Mutating a minibinder against a SnoaL-like protein

The target is a SnoaL-like protein from Nocardia.

Target sequence: MPESAVAVQTALHYFTALTAGNLSKAMRYVADDVVCDTQGRRVSGSRAYRQFIAECLPAIRGATLIASFGNETTAVLIYDLTSPPRLRCRGADRLVVDKAKIVNIVTVVDQVPQ

Starting binder sequence: VEVTGSAPLDISDEELESLDRFLDRVERLVRDLEGMTVTGTVRVRFGNASYRFRVGGDDDDEFSFVEALAAFRRFIIREARRR

Folding the sequences together gives this model.
């Protein structure tokens, strides 16, 4: 049996690159026509998405993947993010993958008081 | 469902409650995936412990995304109570 489903493999490559601070590498796994829905916002297109993430990324100092599962097209990641000063966020992404590129992302995020 | 782990789950009651409350939100997120099944391995890493749930196998061993999340929730609660 495969260790990780196909969509999960892509999502993990993306997550790993992003949380290591390599935005350019992470964006290689994102389709030009990606649509991201998060907390009532919609970001469309890889250029807008890159800019959106670039605004969030500098605050993130640490990440822990809590769970990952999926199938050939769809992955769910559950994770914790930390940023100074001691702010902790818990998030989950639902990702759709087509031809090894992420085409859709839906995110839920909670802030967890210290 | 096959579970393998390397260490006991070290989590406070407060952290467990916080995680469980968040998973209610994730359940709503995956409910839109009705009719989809999970393949391969569900991976969990929490604290200094890691676990893998193997799902799938033969024709009758299908887990929906909702069922995979529920299995994860039950496993976390069970492992936290072993203390």
């Amino acid at each position: 049996m495969p260790e990780s489903a196909v969509a999960v493999q892509t999502a993990l490559h993306y997550f790993t690159a992003l949380t290591a601070g390599n935005l350019s590498k992470a964006m290689r796994y994102v389709a030009d026509d990606v649509v991201c829905d998060t907390q009532g916002r919609r970001v469309s297109g890889s250029r807008a998405y890159r800019q959106f993430i670039a605004e969030c990324l500098p605050a993130i100092r640490g990440a822990t993947l809590i769970a990952s599962f999926g199938n050939e097209t769809t992955a769910v990641l559950i994770y914790d993010l930390t940023s100074p000063p001691r702010l902790r966020c818990r998030g989950a992404d639902r990702l759709v993958v087509d031809k090894a590129k992420i085409v859709n992302i839906v995110t839920v995020v909670d802030q967890v008081p210290q | 469902v096959e579970v393998t782990g390397s260490a006991p789950l070290d989590i406070s009651d407060e952290e467990l409650e916080s995680l469980d409350r968040f998973l209610d939100r994730v359940e709503r997120l995956v409910r839109d995936l009705e009719g989809m099944t999970v393949t391969g391995t569900v991976r969990v890493r929490f604290g200094n412990a890691s676990y893998r749930f193997r799902v799938g196998g033969d024709d009758d061993d299908e887990f929906s995304f909702v069922e995979a999340l529920a299995a994860f929730r039950r496993f976390i609660i069970r492992e936290a109570r072993r203390r």

All structures here are computed rather than measured, so every effect on binding is a prediction.

1. The starting design is the initial reference, and p.Glu15Asp + p.Ser18Phe alters its first helix. Glu15 forms salt bridges with target Arg88 and Arg90, while Ser18 grazes target Arg90 and Val112. Calculations indicate that the pair strongly disfavors complex formation. No reliable bound arrangement emerges, so contacts cannot explain the result. The reference stays, as it does whenever a variant fails to surpass it.

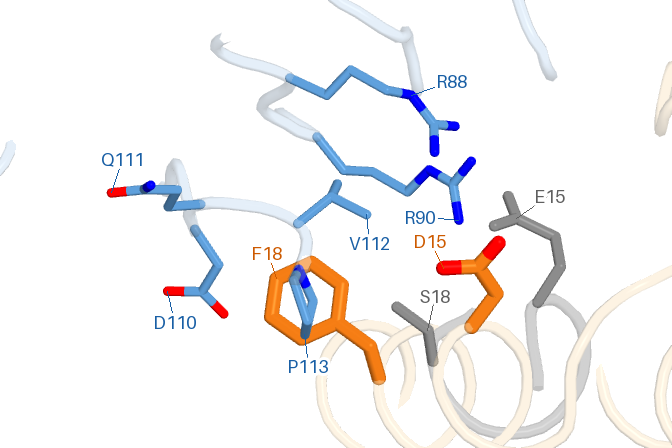
Binder p.Glu15Asp + p.Ser18Phe, with old side chains gray, new ones orange, and target residues, including Arg88, Arg90 and Val112, blue. In every panel, a dashed line is a polar contact in that particular model; the text follows the consensus of the predictions, so the two can differ.

2. In p.Leu33Phe + p.Arg52Gln, the original first-helix leucine rests against target Thr74 and Arg94, and the second-strand arginine pairs with target Glu3. The mutations are predicted to weaken binding. Phe33 keeps the same neighbors, but the salt bridges from binder positions 52 and 32 disappear. The larger ring may disturb target Arg94, the partner of binder Asp32.

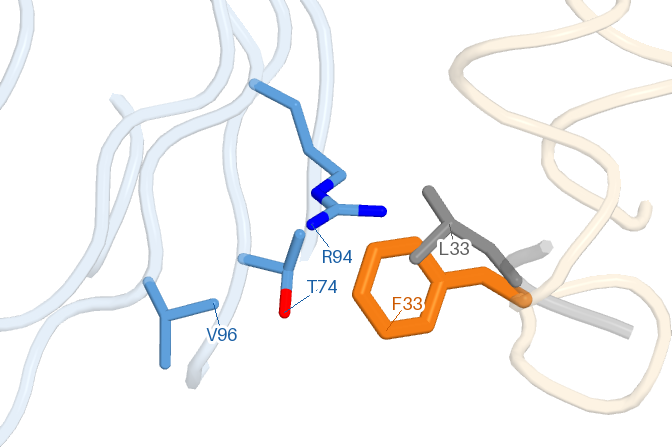
Binder p.Leu33Phe beside target Thr74, Arg94 and Val96.

3. Variant p.Val38Tyr + p.Arg54Val replaces a loop valine lying against target Phe69 and a second-strand arginine without lasting target contact. It is likely a poorer binder than the reference, by prediction. Tyr38 trades Phe69 for target Ala5, Asn71 and Glu72 and a backbone bond to Gly70, while binder Thr37 and Asp32 lose polar contacts. The new interactions apparently do not repay those lost.

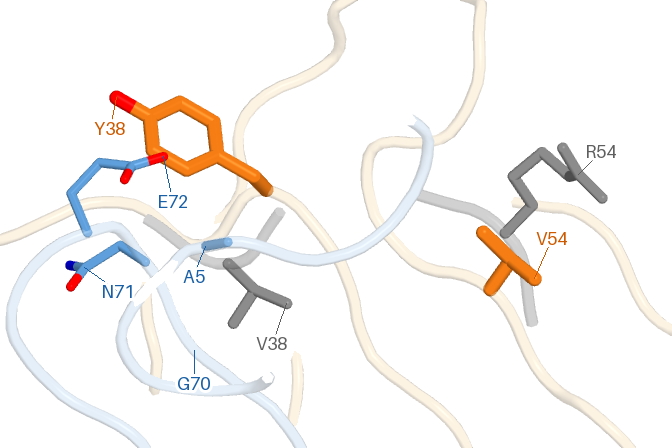
Binder p.Val38Tyr + p.Arg54Val, with the old binder superimposed on the new pose, near target Ala5, Gly70, Asn71 and Glu72.

4. Before p.Ser18Trp + p.Arg45Met, binder Ser18 only skims the target, and first-strand Arg45 bonds backbone to backbone with target Ile66. Upon mutation, the complex is expected to form about as readily, and neither change is kept. Trp18 spreads over target Arg88 to Arg90 and Gln111 to Pro113 and hydrogen-bonds to Asp110. Binder Met45 preserves the backbone bond. Why the added contacts bring no net gain is unclear.

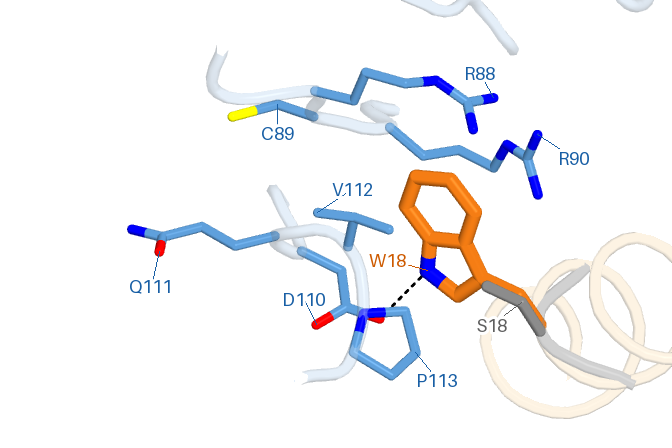
Binder p.Ser18Trp among target Arg88 to Arg90 and Asp110 to Pro113.

5. Variant p.Arg45Ser + p.Phe72Ile changes two partners of target Ile66: Arg45 bonds to its backbone, and second-helix Phe72 leans on it. Calculations indicate that the pair favors complex formation, and this variant becomes the reference. Ser45 retains the backbone bond, Ile72 settles against target Ala67 and Phe69, and binder Ser18 now meets target Pro113. The compact, branched isoleucine may fit this nonpolar patch better, although neither mutation is tested alone.

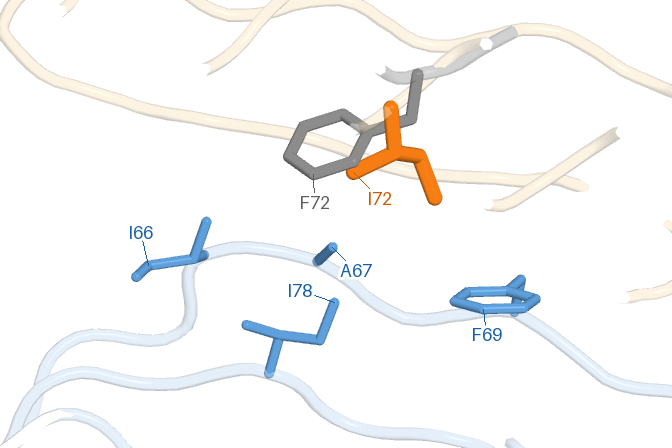
Binder p.Phe72Ile with target Ile66, Ala67, Phe69 and Ile78.

6. The loop mutations p.Val38Ser + p.Thr39Tyr replace the valine against target Phe69 and a threonine whose backbone pairs with target Gly70. They greatly weaken predicted binding. Ser38 instead hydrogen-bonds to target Ser4, Tyr39 touches target Pro2, and binder Thr37 loses its bond to target Asn71. The loop seems to exchange its hold on the target strand for less useful contacts near the amino terminus.

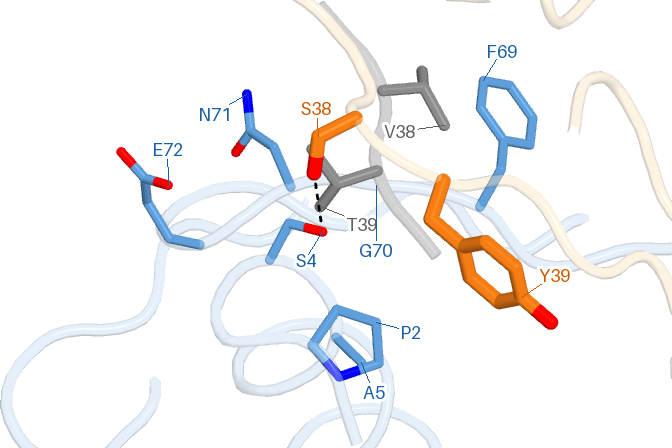
Binder p.Val38Ser + p.Thr39Tyr near target Pro2, Ser4, Phe69 and Gly70.

7. Variant p.Thr41Asn + p.Val44Phe alters the first strand, where Thr41 hydrogen-bonds to the backbone of target Glu3 and Val44 contacts target Ala67. The prediction is a much poorer binder than the reference. Asn41 merely brushes target Ser68, Phe44 covers target Ile66 and Ala67, and binder Val38 and Thr39 release target Phe69 and Gly70. Replacing two beta-branched residues, which favor extended backbones, may unsettle the strand and adjoining loop.

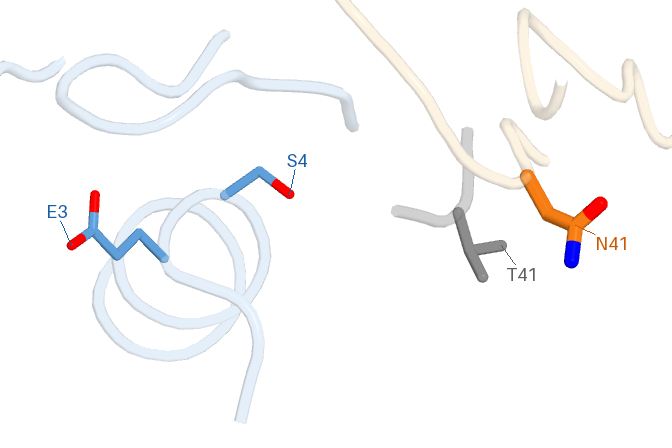
Binder p.Thr41Asn with target Glu3 and Ser4.

8. With p.Thr37Tyr + p.Val38Tyr, the binder exchanges a threonine whose backbone bonds to target Asn71 and the valine beside target Phe69. Upon these mutations, the modeled complex forms far less readily. Both tyrosines preserve those contacts, and Tyr38 adds target Gly70, but binder Thr39 and Thr41 lose their backbone pairing with the target. Two adjacent rings probably distort the neighboring chain.

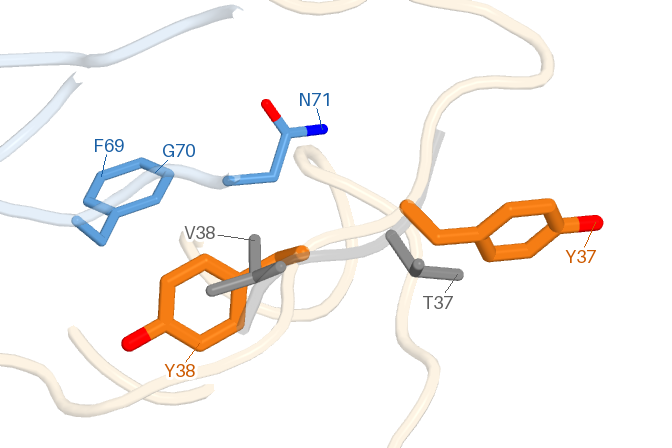
Binder p.Thr37Tyr + p.Val38Tyr beside target Phe69, Gly70 and Asn71.

9. Variant p.Val26Trp + p.Val38Met replaces first-helix Val26, which contacts target Ile78 and Ala92, and the loop valine on target Phe69. Calculations indicate that it strongly disfavors complex formation. Trp26 touches target Ala92 and Val108, and Met38 touches target Phe69 and Gly70. However, binder Arg25 and Leu29 lose hydrogen bonds to target Val109 and Arg94, suggesting that the bulky indole keeps the helix from seating closely.

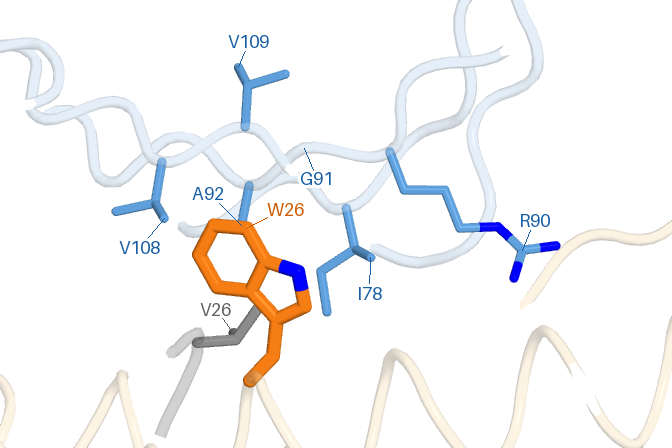
Binder p.Val26Trp near target Ile78, Ala92 and Val108.

10. In p.Leu29Tyr + p.Arg52Tyr, the outgoing first-helix leucine nestles among target Ala92, Arg94 and Val106, and the arginine pairs with target Glu3. The mutations sharply weaken computed binding. Tyr29 contacts target Val106 and Val108 but lacks leucine's backbone bond to Arg94, while Tyr52 finds no stable partner. Both a poorly fitting ring and the missing salt bridge may contribute.

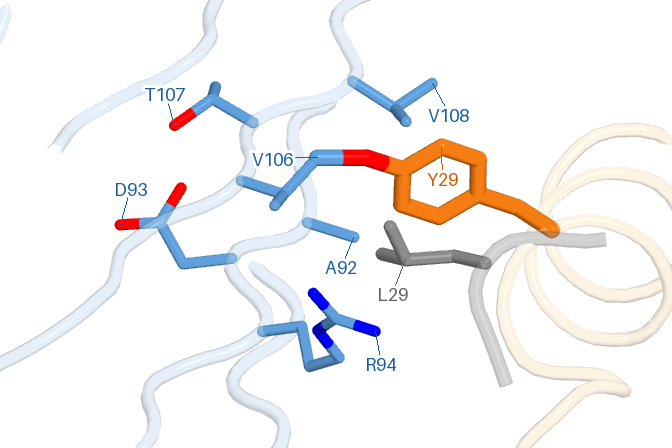
Binder p.Leu29Tyr with target Ala92, Arg94, Val106 and Val108.

11. Variant p.Glu15Lys + p.Phe22Met changes the first helix. In this reference Glu15 only grazes target Pro113, whereas Phe22 lies across target Arg90, Gly91, Ala92, Val108 and Asp110. A far poorer binder is predicted. No dependable complex is obtained, so the cause is uncertain: losing the broad ring and placing a positive charge near target arginines are both plausible.

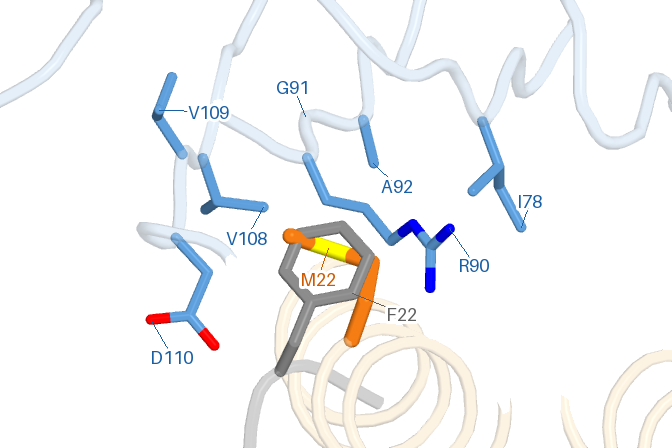
Binder p.Phe22Met with target Arg90, Gly91, Ala92, Val108 and Asp110.

12. Before p.Val26Lys + p.Asp32Glu, binder Val26 sits on target Ile78 and Ala92, and first-helix Asp32 forms a salt bridge with target Arg94. Upon mutation, the complex is expected to form much less readily. Glu32 keeps the bridge and adds target Val106, but Lys26 makes no lasting contact, and binder Arg25 and Leu29 lose hydrogen bonds. A charged side chain probably suits this small nonpolar site poorly.

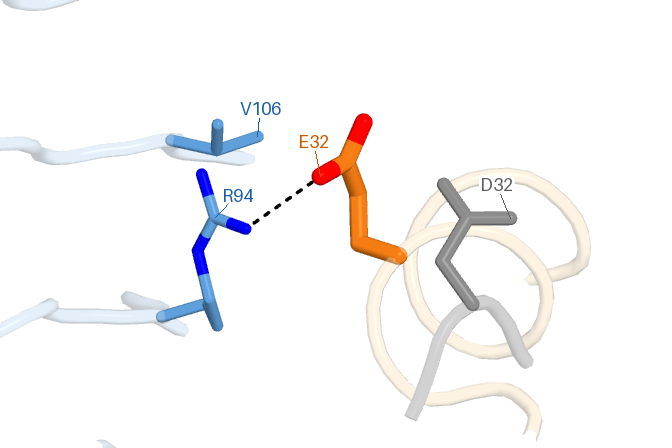
Binder p.Asp32Glu beside target Arg94 and Val106.

13. Variant p.Leu33Glu + p.Val42Tyr replaces the leucine against target Thr74 and Arg94 and a first-strand valine against target Phe69. Calculations indicate that complex formation is heavily disfavored. Glu33 hydrogen-bonds to target Thr74, and Tyr42 spans target Ala67 to Phe69, bonding to the Ser68 backbone. The binder shifts, however, and its Asp32, Thr37 and Thr39 lose polar contacts, which likely outweighs these gains.

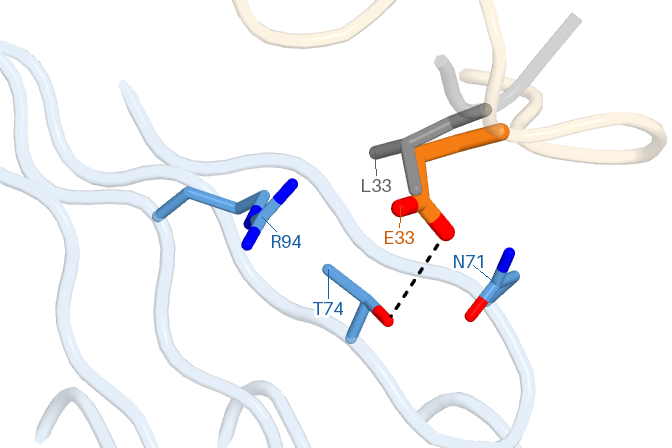
Binder p.Leu33Glu near target Asn71, Thr74 and Arg94.

14. The mutations p.Thr41Val + p.Arg43Thr affect first-strand residues whose backbones pair with target Glu3 and Ser68, respectively. Both side chains also engage target Glu3, and Arg43 bonds to target Ser4. Predicted binding is essentially unchanged, and the reference stays. The polar side-chain interactions vanish, but both backbone pairings survive, suggesting that strand geometry matters more here. Both replacements are beta-branched.

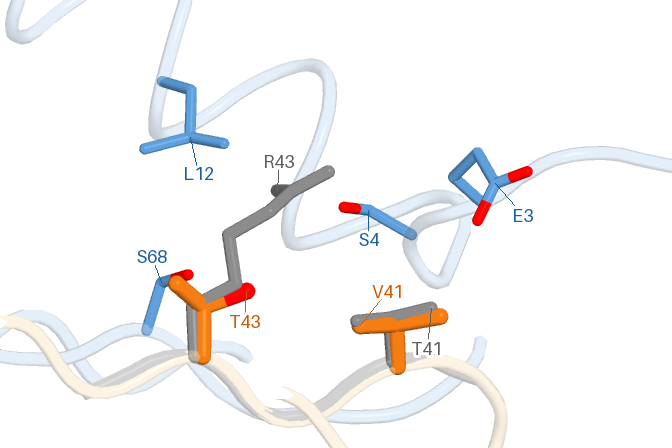
Binder p.Thr41Val + p.Arg43Thr with target Glu3, Ser4, Leu12 and Ser68.

15. Variant p.Phe22Trp + p.Leu69Pro alters the ring over target Gly91 and a second-helix leucine touching target Phe69. It is expected to be a much poorer binder than the reference. Trp22 keeps the old contacts and adds target Val109, but binder Pro69 disengages, and binder Val26 and Leu33 lose some packing. Proline may disrupt the helix, though a cost from tryptophan cannot be excluded.

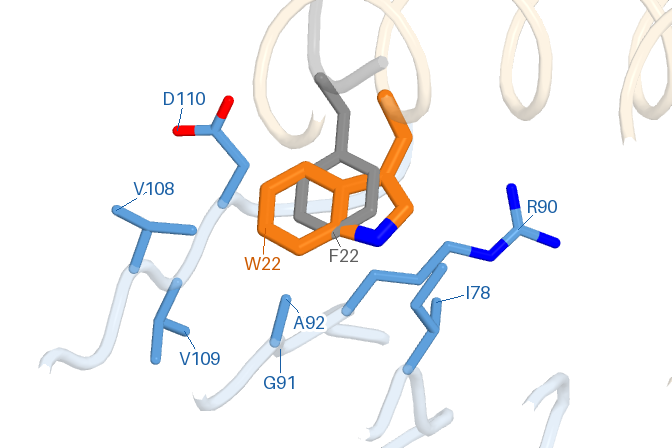
Binder p.Phe22Trp with target Arg90 to Ala92 and Val108 to Asp110.

16. In p.Asp32Gly + p.Val38Arg, the original aspartate pairs with target Arg94 and the valine contacts target Phe69. Upon these mutations, the modeled complex forms far less readily. Neither new residue holds on to the target, and binder Leu33 and Thr37 release target Thr74 and Asn71. Glycine may loosen the helix end, while arginine seems a poor substitute for a compact hydrophobic group.

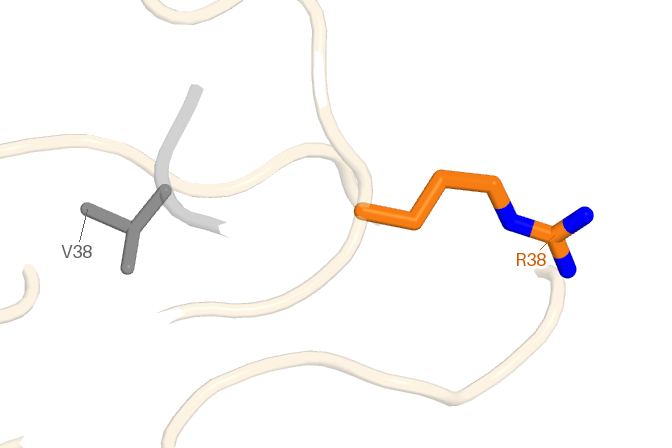
Binder p.Val38Arg, with the old binder superimposed on the new pose and no target residue near enough to draw.

17. Variant p.Met36Glu + p.Gly56Pro changes two loop residues. Met36 lightly brushes target Asn71, Thr73 and Thr74, and Gly56 has no persistent target contact. Calculations indicate that the pair favors complex formation, and this variant becomes the reference. Glu36 hydrogen-bonds to target Asn71, while Pro56 stays out of the interface. A carboxylate may suit this polar turn, and proline may stiffen its own loop, but their contributions cannot be separated.

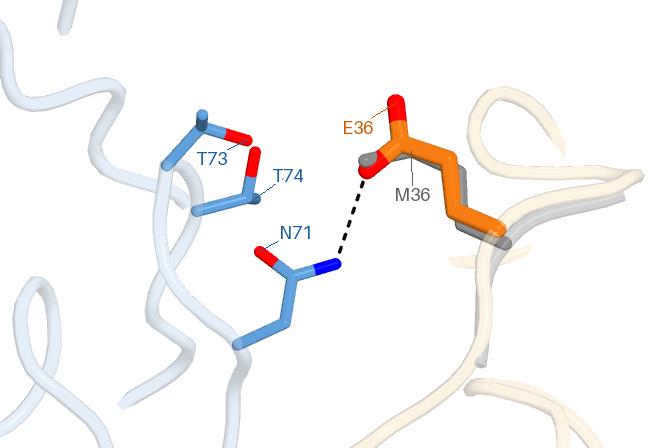
Binder p.Met36Glu beside target Asn71, Thr73 and Thr74.

18. Before p.Arg43Asn + p.Asp59Pro, binder Arg43 bonds to target Ser4 and the Ser68 backbone, while loop residue Asp59 has no regular target partner. The mutations are predicted to weaken binding and are not kept. Asn43 retains only the backbone bond, Pro59 gains no contact, and binder Val44 and Leu69 lose their packing. Asparagine's lower strand preference, or strain from proline, could be responsible.

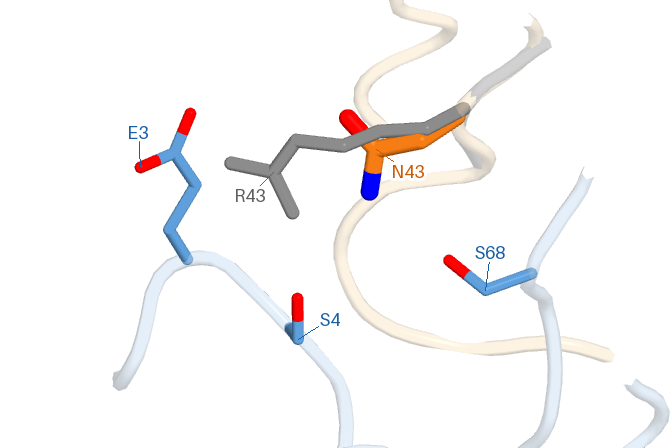
Binder p.Arg43Asn with target Glu3, Ser4 and Ser68.

The best design overall is variant 17, which carries p.Met36Glu + p.Arg45Ser + p.Gly56Pro + p.Phe72Ile. It is predicted to bind far better than the starting design, and its interface is modeled with confidence.

Final binder sequence: VEVTGSAPLDISDEELESLDRFLDRVERLVRDLEGETVTGTVRVSFGNASYRFRVPGDDDDEFSFVEALAAIRRFIIREARRR

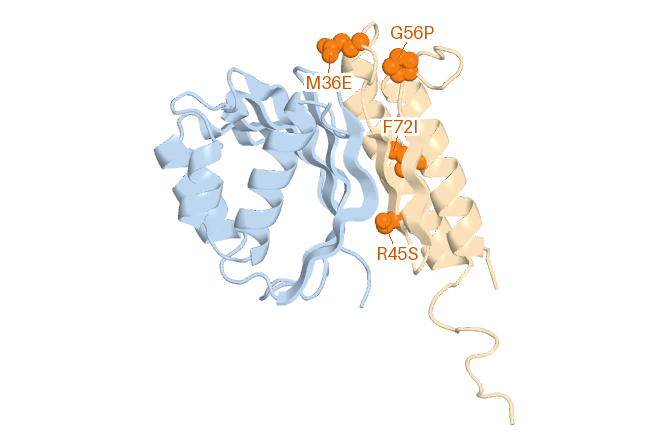
The whole final complex, with the target pale blue, the binder pale orange, and side chains that differ from the start as orange spheres.

Against this target, the predictions favor a first helix that lays hydrophobic side chains across the target sheet. The binder presents aromatic Phe22 over target Gly91, small Val26 against target Ile78 and Ala92, and Leu29 and Leu33 beside target Arg94, which pairs with an acidic residue at binder position 32. A second nonpolar cluster surrounds target Phe69, built from binder Val38, Val42, Phe65, Ala68, Leu69 and Ile72. Every variant replacing Val38 fares worse, though always alongside another mutation.

The predictions also favor preserving the backbone hydrogen bonds from binder positions 37, 39, 41, 43 and 45 to target Asn71, Gly70, Glu3, Ser68 and Ile66, respectively. Beta-branched residues are tolerated at 41 and 43, and position 45 accepts varied side chains. Binder Glu36, facing target Asn71, is favored in combination with Pro56. The changes to avoid, judging from paired mutations, are bulk or charge at the binder's aliphatic contact sites, proline in its second helix, and new contacts obtained at the expense of backbone pairing.